Side-chain replacements in a minibinder against an Enterobacterales phage protein

The binder covers a broad surface of its target, a phage protein from Enterobacterales, where strands and a helix present hydrophobic side chains among charged and polar ones. The binder has 68 residues and meets this surface mainly through its five strands. All structures and effects on binding are computed, so they are plausible estimates rather than measurements.

Target sequence: MMKYTLNAPYGVTAIQLDNGDEALYLHGECLVLADFHLRDDSVIATGERMAEVLGVPFTFLTLPEPENEEWCWNEVVEALGWGKSMKLGRMVMRPVLECCISHITADDNTLLTELCREKFEGEWIMDTGVGYLIRLDARMHPLMHLKRFGLSRDARWLIAWCMKHADISMIHFSQTGDELEPFTTFDW

Starting binder sequence: MSDRDLRIYMSFRIRGDLETSLIFIQIGDKQAIIYIVIDRERNTVTTYLRLWDRGKLVFARRIERRLR

Here is the predicted structure of the unmutated complex.
Amino acid sequence: MMKYTLNAPYGVTAIQLDNGDEALYLHGECLVLADFHLRDDSVIATGERMAEVLGVPFTFLTLPEPENEEWCWNEVVEALGWGKSMKLGRMVMRPVLECCISHITADDNTLLTELCREKFEGEWIMDTGVGYLIRLDARMHPLMHLKRFGLSRDARWLIAWCMKHADISMIHFSQTGDELEPFTTFDW
Amino acid sequence: MSDRDLRIYMSFRIRGDLETSLIFIQIGDKQAIIYIVIDRERNTVTTYLRLWDRGKLVFARRIERRLR
Repeated sequence: MMKYTLNAPYGVTAIQLDNGDEALYLHGECLVLADFHLRDDSVIATGERMAEVLGVPFTFLTLPEPENEEWCWNEVVEALGWGKSMKLGRMVMRPVLECCISHITADDNTLLTELCREKFEGEWIMDTGVGYLIRLDARMHPLMHLKRFGLSRDARWLIAWCMKHADISMIHFSQTGDELEPFTTFDW
Repeated sequence: MSDRDLRIYMSFRIRGDLETSLIFIQIGDKQAIIYIVIDRERNTVTTYLRLWDRGKLVFARRIERRLR
């Protein structure tokens, strides 16, 4: 029976190929692919900043482009001996539900934008750039607090139902999420 | 750094021409969200990278490229 071993460097790793293509990894997990001809800027500095903010090591590698014309980044990191992923050694796998931001009202959107910027609420209510991620397991009594803040009854009902029936840890109301048919949507 | 200080949550969704991935990372008082949208109709991959320190957003980057 083969034992699965993860060899990826701890922390953020940036890889640049001699054709200018770049990738960013965290603990061996691919976060960003940035083809030279399609990207605006190098992502190396982004990786350095990420490592600094997270307080983890930063590793920079330069490698030749693979000889196989149909190469992929998995081939590049497999050649480095990283294996597939280090996720299982340091992870807690918890359900996260994504649904359409149309399930919140315009007033909800204003409220969540404000809450994301508050010192303590910003730790569990987070602006993702495409919506809001609410960490239901990072705050005691999350629905009570959302009610006290004034989040709409429709949004709270959806969250409550998902917590009860799907055991979710987080919910992401996003521009790219699906509408959940039994729940109200709003046009704003 | 201890295992208690590192938590990773992941979500994947595929709907027709859209595939989305969310990676949430907690290390101590710091958080990162990497949200990846693969759009096969537009032939693009977009990554939204955001970093927090004690609930305060301190870095944000949007990176878009064509599918390989």

Each variant is made from, and compared with, the best design so far, called the incumbent. Replacements always refer to the binder.

Variant 1 combines L22A and R65H. L22 in strand 2 rests on target L133 and H172, while R65 in strand 5 touches target L38 and hydrogen-bonds to the backbone of target L33. If both are introduced, the predicted verdict is severe impairment. The binder cannot be placed reliably, perhaps because the shorter side chains no longer reach their partners.

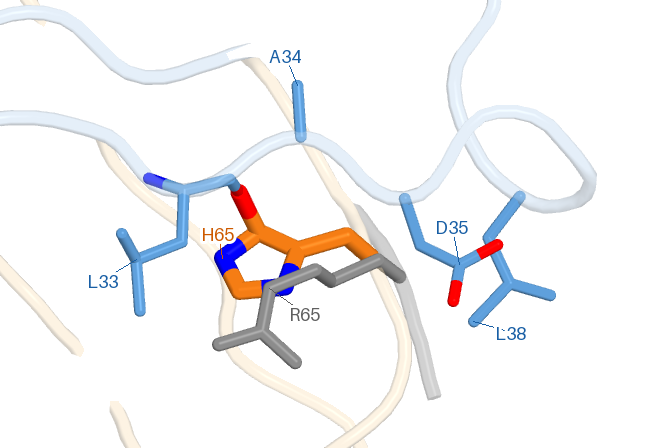
R65H, with the old side chain gray, the new one orange, and target L33, A34, D35 and L38 blue. Dashes in these pictures mark polar contacts in a single prediction; the text counts only contacts that most of the models share.

Variant 2 makes R61G and R66L in strand 5, where R61 hydrogen-bonds to target T46 and R66 grazes target L38. The pair pushes predicted binding downward. No dependable complex emerges, though glycine may both forfeit the hydrogen bond and loosen the strand.

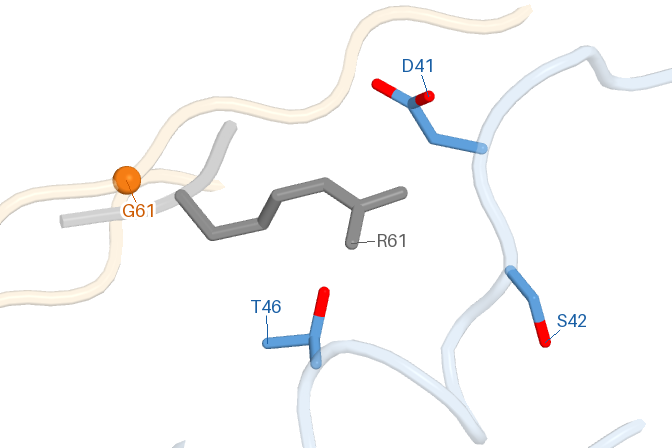
R61G beside target D41, S42 and T46.

Variant 3 carries M10E and F59Y. M10 in strand 1 brushes target E29, M91, M93 and R94, and F59 in strand 5 lies against target T46 and R49. Predicted affinity is essentially unaltered. E10 contacts target M93, while Y59 keeps target R49 and hydrogen-bonds to T46, apparently an even exchange. Neither replacement is kept.

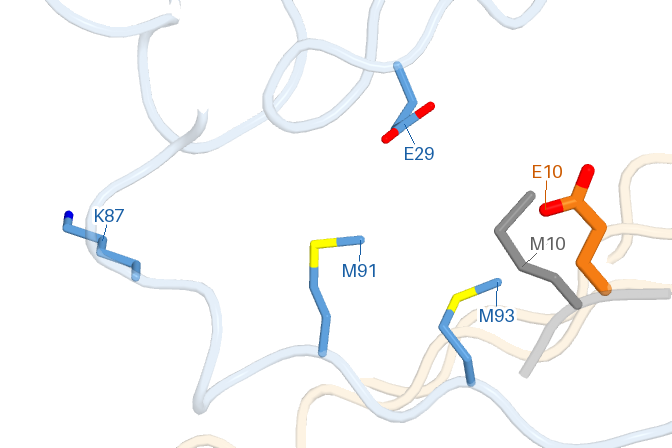
M10E beside target E29, K87, M91 and M93.

Variant 4 introduces F12H, F24Q and Y35E in strands 1, 2 and 3. F12 has no consistent partner, but F24 lies on target M126, R135 and M170, and Y35 contacts target V130 and H172 while hydrogen-bonding to E98 and T176. Bearing these replacements, the binder is expected to bind far less strongly. Its position is uncertain, but lost aromatic packing and a carboxylate near target E98 are plausible causes.

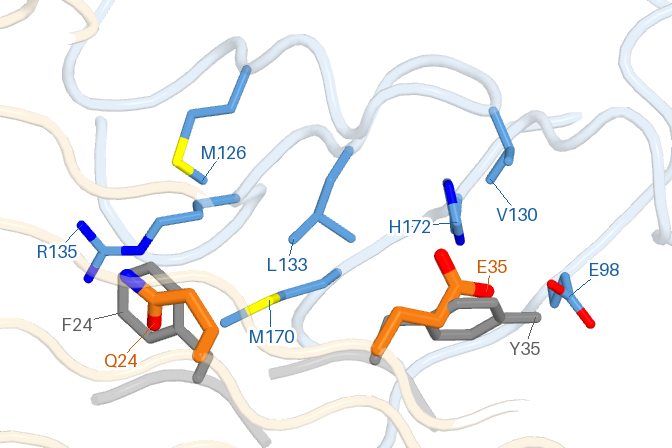
Y35E and F24Q among target E98, M126, V130, R135, M170 and H172.

Variant 5 joins V37Y in strand 3 with I63V and R65P in strand 5. V37 touches target T176, I63 skims target V32 and V43, and R65 engages target L33 and L38. This variant is predicted to bind much worse. No reliable arrangement is found; proline may distort the strand, or tyrosine may crowd its site.

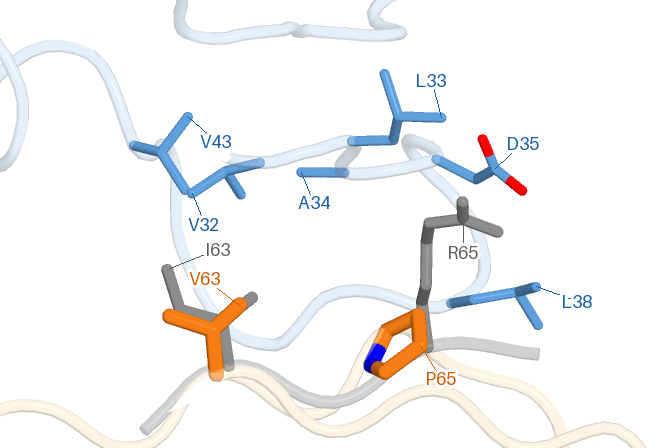
R65P and I63V, overlaid on the incumbent's pose, near target V32, L33, L38 and V43.

Variant 6 pairs L6A with Y35M. L6 in strand 1 contacts target H27 and R90, and Y35 bridges target E98 and T176. In a word, the prediction is worse. The new contacts are unresolved, but methionine lacks the hydrogen-bonding hydroxyl and alanine offers less packing surface, so either could contribute.

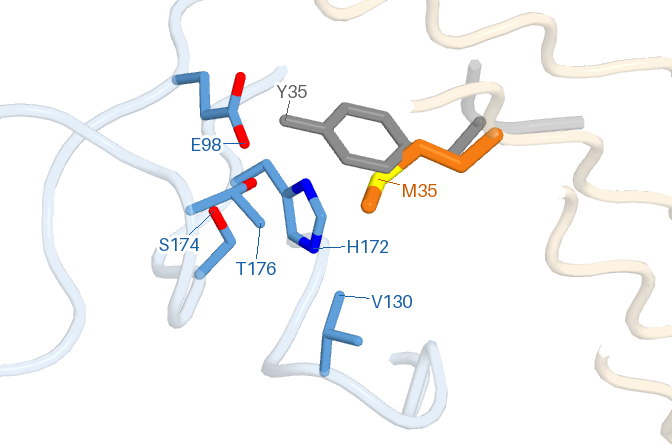
Y35M among target E98, V130, H172 and T176.

Variant 7 has I8L and R13E in strand 1 and A32S in strand 3. I8 touches target M91, A32 grazes target L54, and R13 forms salt bridges with target E98 and D178 and bonds to the T176 backbone. With these introduced, the computed verdict is impairment. The binder's placement is doubtful, although repulsion between E13 and the acidic patch is a reasonable suspicion.

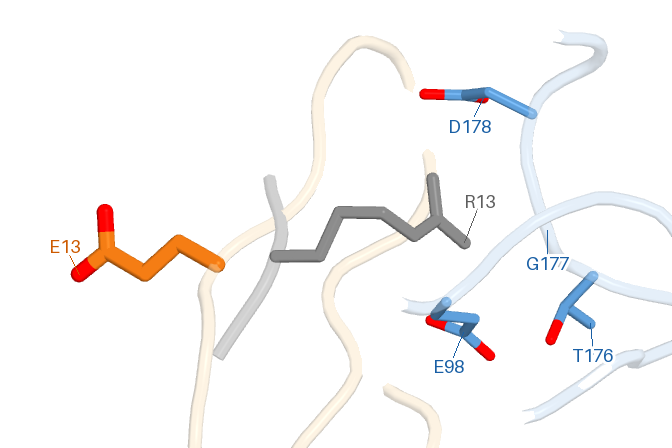
R13E, overlaid on the incumbent's pose, near target E98, T176 and D178.

Variant 8 makes R13T and R61K, replacing the arginines that engage that acidic patch and target T46. The pair pushes predicted binding upward, and the variant becomes the incumbent. T13 has no lasting partner and K61 only brushes target T46. Elsewhere, binder L51 gains target L54 and binder V58 loses target V53. These contacts do not explain the gain, but the R13 salt bridges appear dispensable.

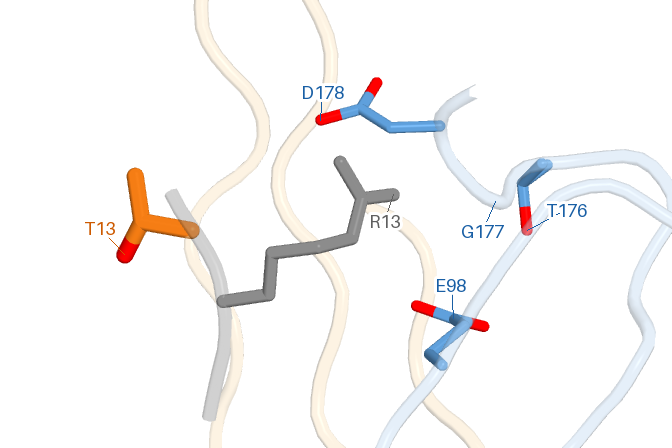
R13T beside target E98, T176, G177 and D178.

Variant 9 combines Y35M with R54H. Y35 still bonds to target E98 and T176, whereas loop residue R54 only skims target K119 and E123. Predicted affinity is severely compromised, and the complex is poorly defined. Every variant lacking Y35 has fared badly, which implicates its ring and hydroxyl, although it is never replaced alone.

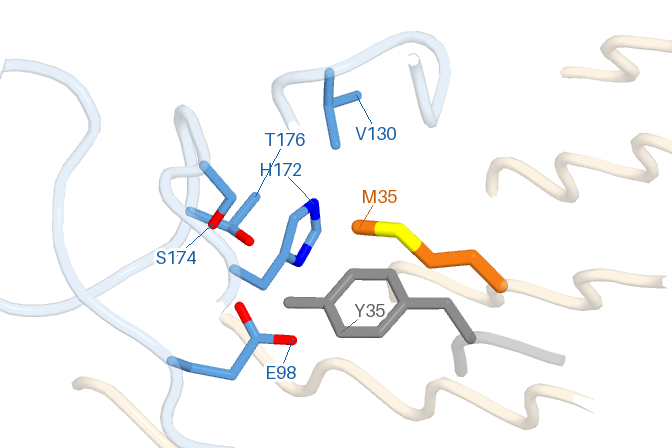
Y35M beside target E98, V130, H172, S174 and T176.

Variant 10 carries L6R, Y9D and R68Y. In the incumbent, strand 1 residues L6 and Y9 touch target V92 and M93, respectively, and terminal R68 grazes target L38. Bearing these replacements, the binder has about the same modelled strength, and the incumbent stays. D9 contacts target R94 and M170 and hydrogen-bonds to S169, while Y68 remains peripheral. Like charges may offset any benefit, since D9 nears target D137 and R6 nears target R135.

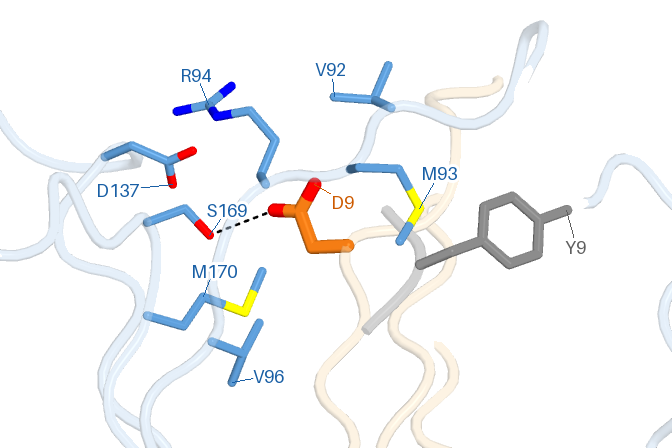
Y9D among target M93, R94, D137, S169 and M170.

Variant 11 makes L6I and I8L in strand 1 and L49F in strand 4. L6 touches target V92, I8 touches target R94, and L49 scarcely reaches target V32, T46 and M50. The variant is predicted to bind better, and all three replacements are carried forward. I6 now meets target H27 and M91, L8 meets target E29 and M91, and F49 settles against the residues that leucine only grazed. Binder I23 and I25 gain target L31, though binder I33 loses target M126 and T128. Fuller hydrophobic packing probably helps, but no single replacement can be credited.

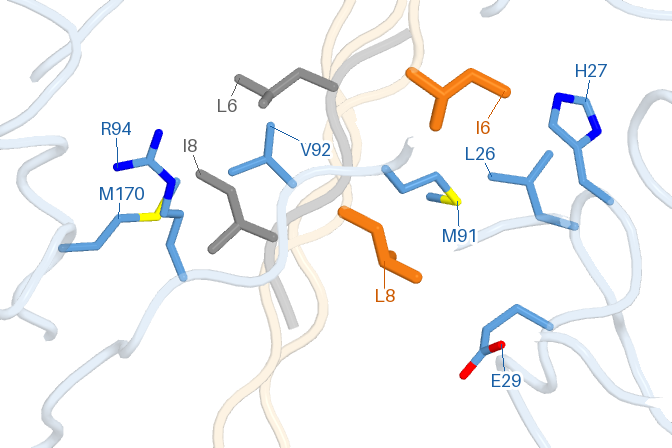
I8L and L6I among target H27, E29, M91, V92 and R94.

Variant 12 pairs D5E with Q26E. Loop residue D5 has no regular partner, and Q26 in strand 2 hydrogen-bonds to target R135. In a word, the prediction is neutral, and the variant is set aside. E5 reaches target V92 and E26 forms a salt bridge with target R135, which may merely repay the cost of taking a charge out of water.

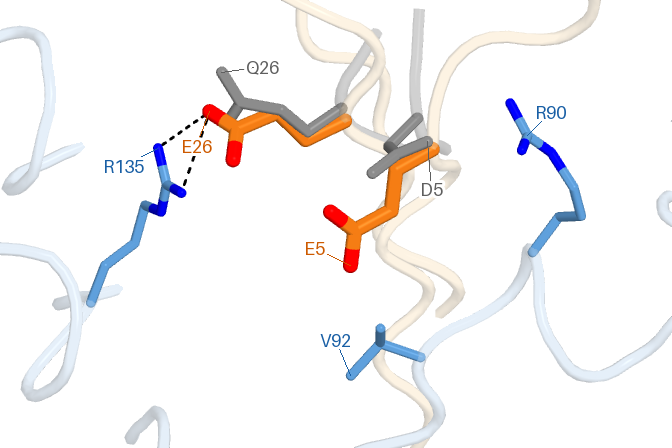
Q26E and D5E near target R90, V92 and R135.

Variant 13 combines D5E with L51A. D5 is unengaged, while L51 in strand 4 rests on target helix residues R49, M50 and V53. If both are introduced, the predicted verdict is a large improvement, giving a new incumbent. A51 retains only target V53, and E5 touches target V92. Binder D3 and R4 gain backbone hydrogen bonds to target R90 and Y10, respectively. The smaller alanine may let the binder settle so that its N-terminal loop engages. D5E brought no gain alongside Q26E, which points toward L51A or the combination without isolating either.

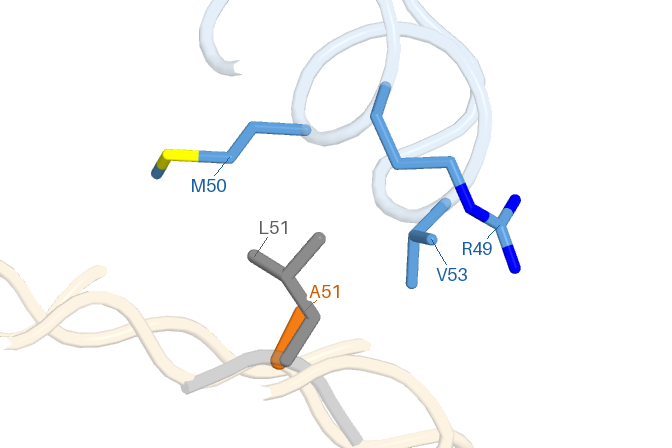
L51A beside target R49, M50 and V53.

Variant 14 introduces I23F and V45Q. I23 in strand 2 touches target L31, and V45 in strand 4 has no persistent contact. The pair leaves predicted binding about where it was and is not retained. F23 keeps the same partner and Q45 bonds to the target L33 backbone. Losses may balance this, as binder T20 releases target E98 and binder I25 leaves target L31.

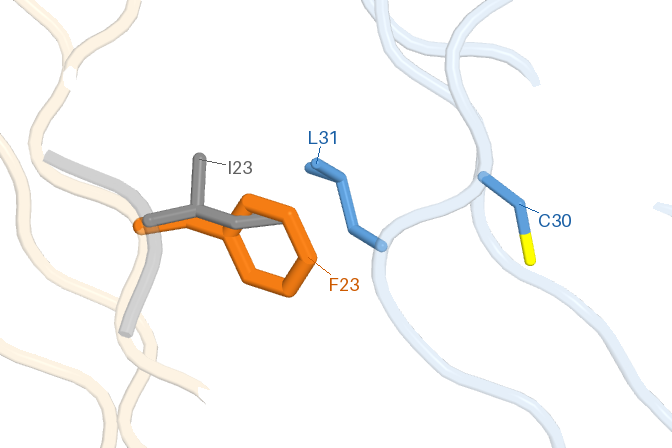
I23F beside target C30 and L31.

Variant 15 carries M10Q and W52Y. M10 touches target M93 and pairs through its backbone with target R94 and V96, while W52 in strand 4 lies on target M126. Computed affinity is essentially unaltered, so the incumbent stands. Q10 preserves those contacts, presumably because backbone pairing depends little on the side chain. Y52 keeps target M126 and bonds to the backbone of target D127, whose salt bridge with binder R50 is lost.

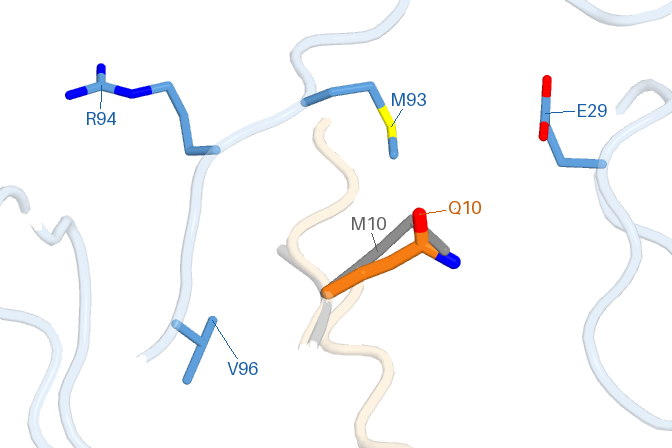
M10Q among target E29, M93, R94 and V96.

Variant 16 makes I27V and G55S. I27 in strand 2 contacts target L54 and V56, and loop residue G55 skims target C116, G122, E123 and M126. Bearing both, the binder is expected to bind far less strongly. V27 keeps its partners and S55 bonds to the backbone of target E118 and K119, yet binder D3, E5 and I6 lose contacts with target R90, V92 and H27, respectively. A side chain at position 55 may shift the binder at the expense of its N-terminal segment, though I27V could also contribute.

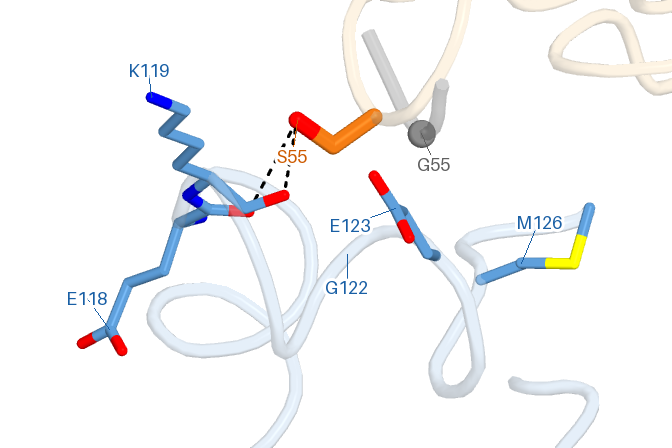
G55S near target E118, K119, G122, E123 and M126.

The best design is variant 13, which carries D5E, L6I, I8L, R13T, L49F, L51A and R61K. It is predicted to bind far better than the start, and its interface is modelled with confidence.

Final binder sequence: MSDREIRLYMSFTIRGDLETSLIFIQIGDKQAIIYIVIDRERNTVTTYFRAWDRGKLVFAKRIERRLR

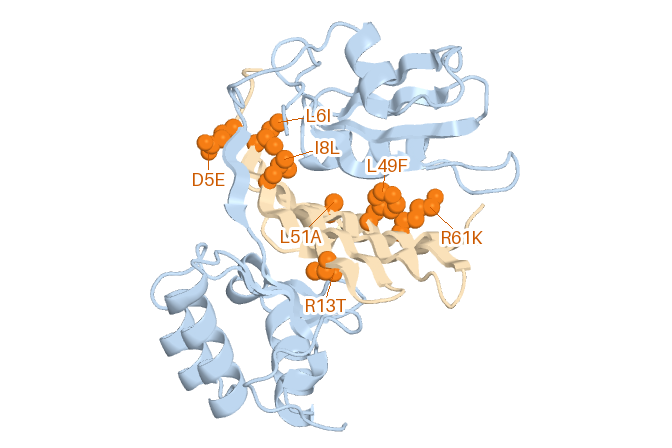
The final complex, with the target pale blue, the binder pale orange, and side chains that differ from the start as orange spheres.

The predictions favor a binder whose first strand pairs with the target backbone from R90 to V96, with hydrophobic side chains at binder positions 6 and 8 against target M91. Facing the target helix, they favor a large aromatic residue at 49 and a small one at 51. They also favor keeping binder L22 and F24 for hydrophobic packing, and Y35 for both packing and hydrogen bonds to target E98 and T176. Binder position 10 tolerates polar residues, and 52 and 59 accept tyrosine. Changes to avoid appear to be acidic residues at 13 or 35, glycine or proline in strand 5, and serine at 55 together with valine at 27, although each of these preferences is inferred from replacements made in groups.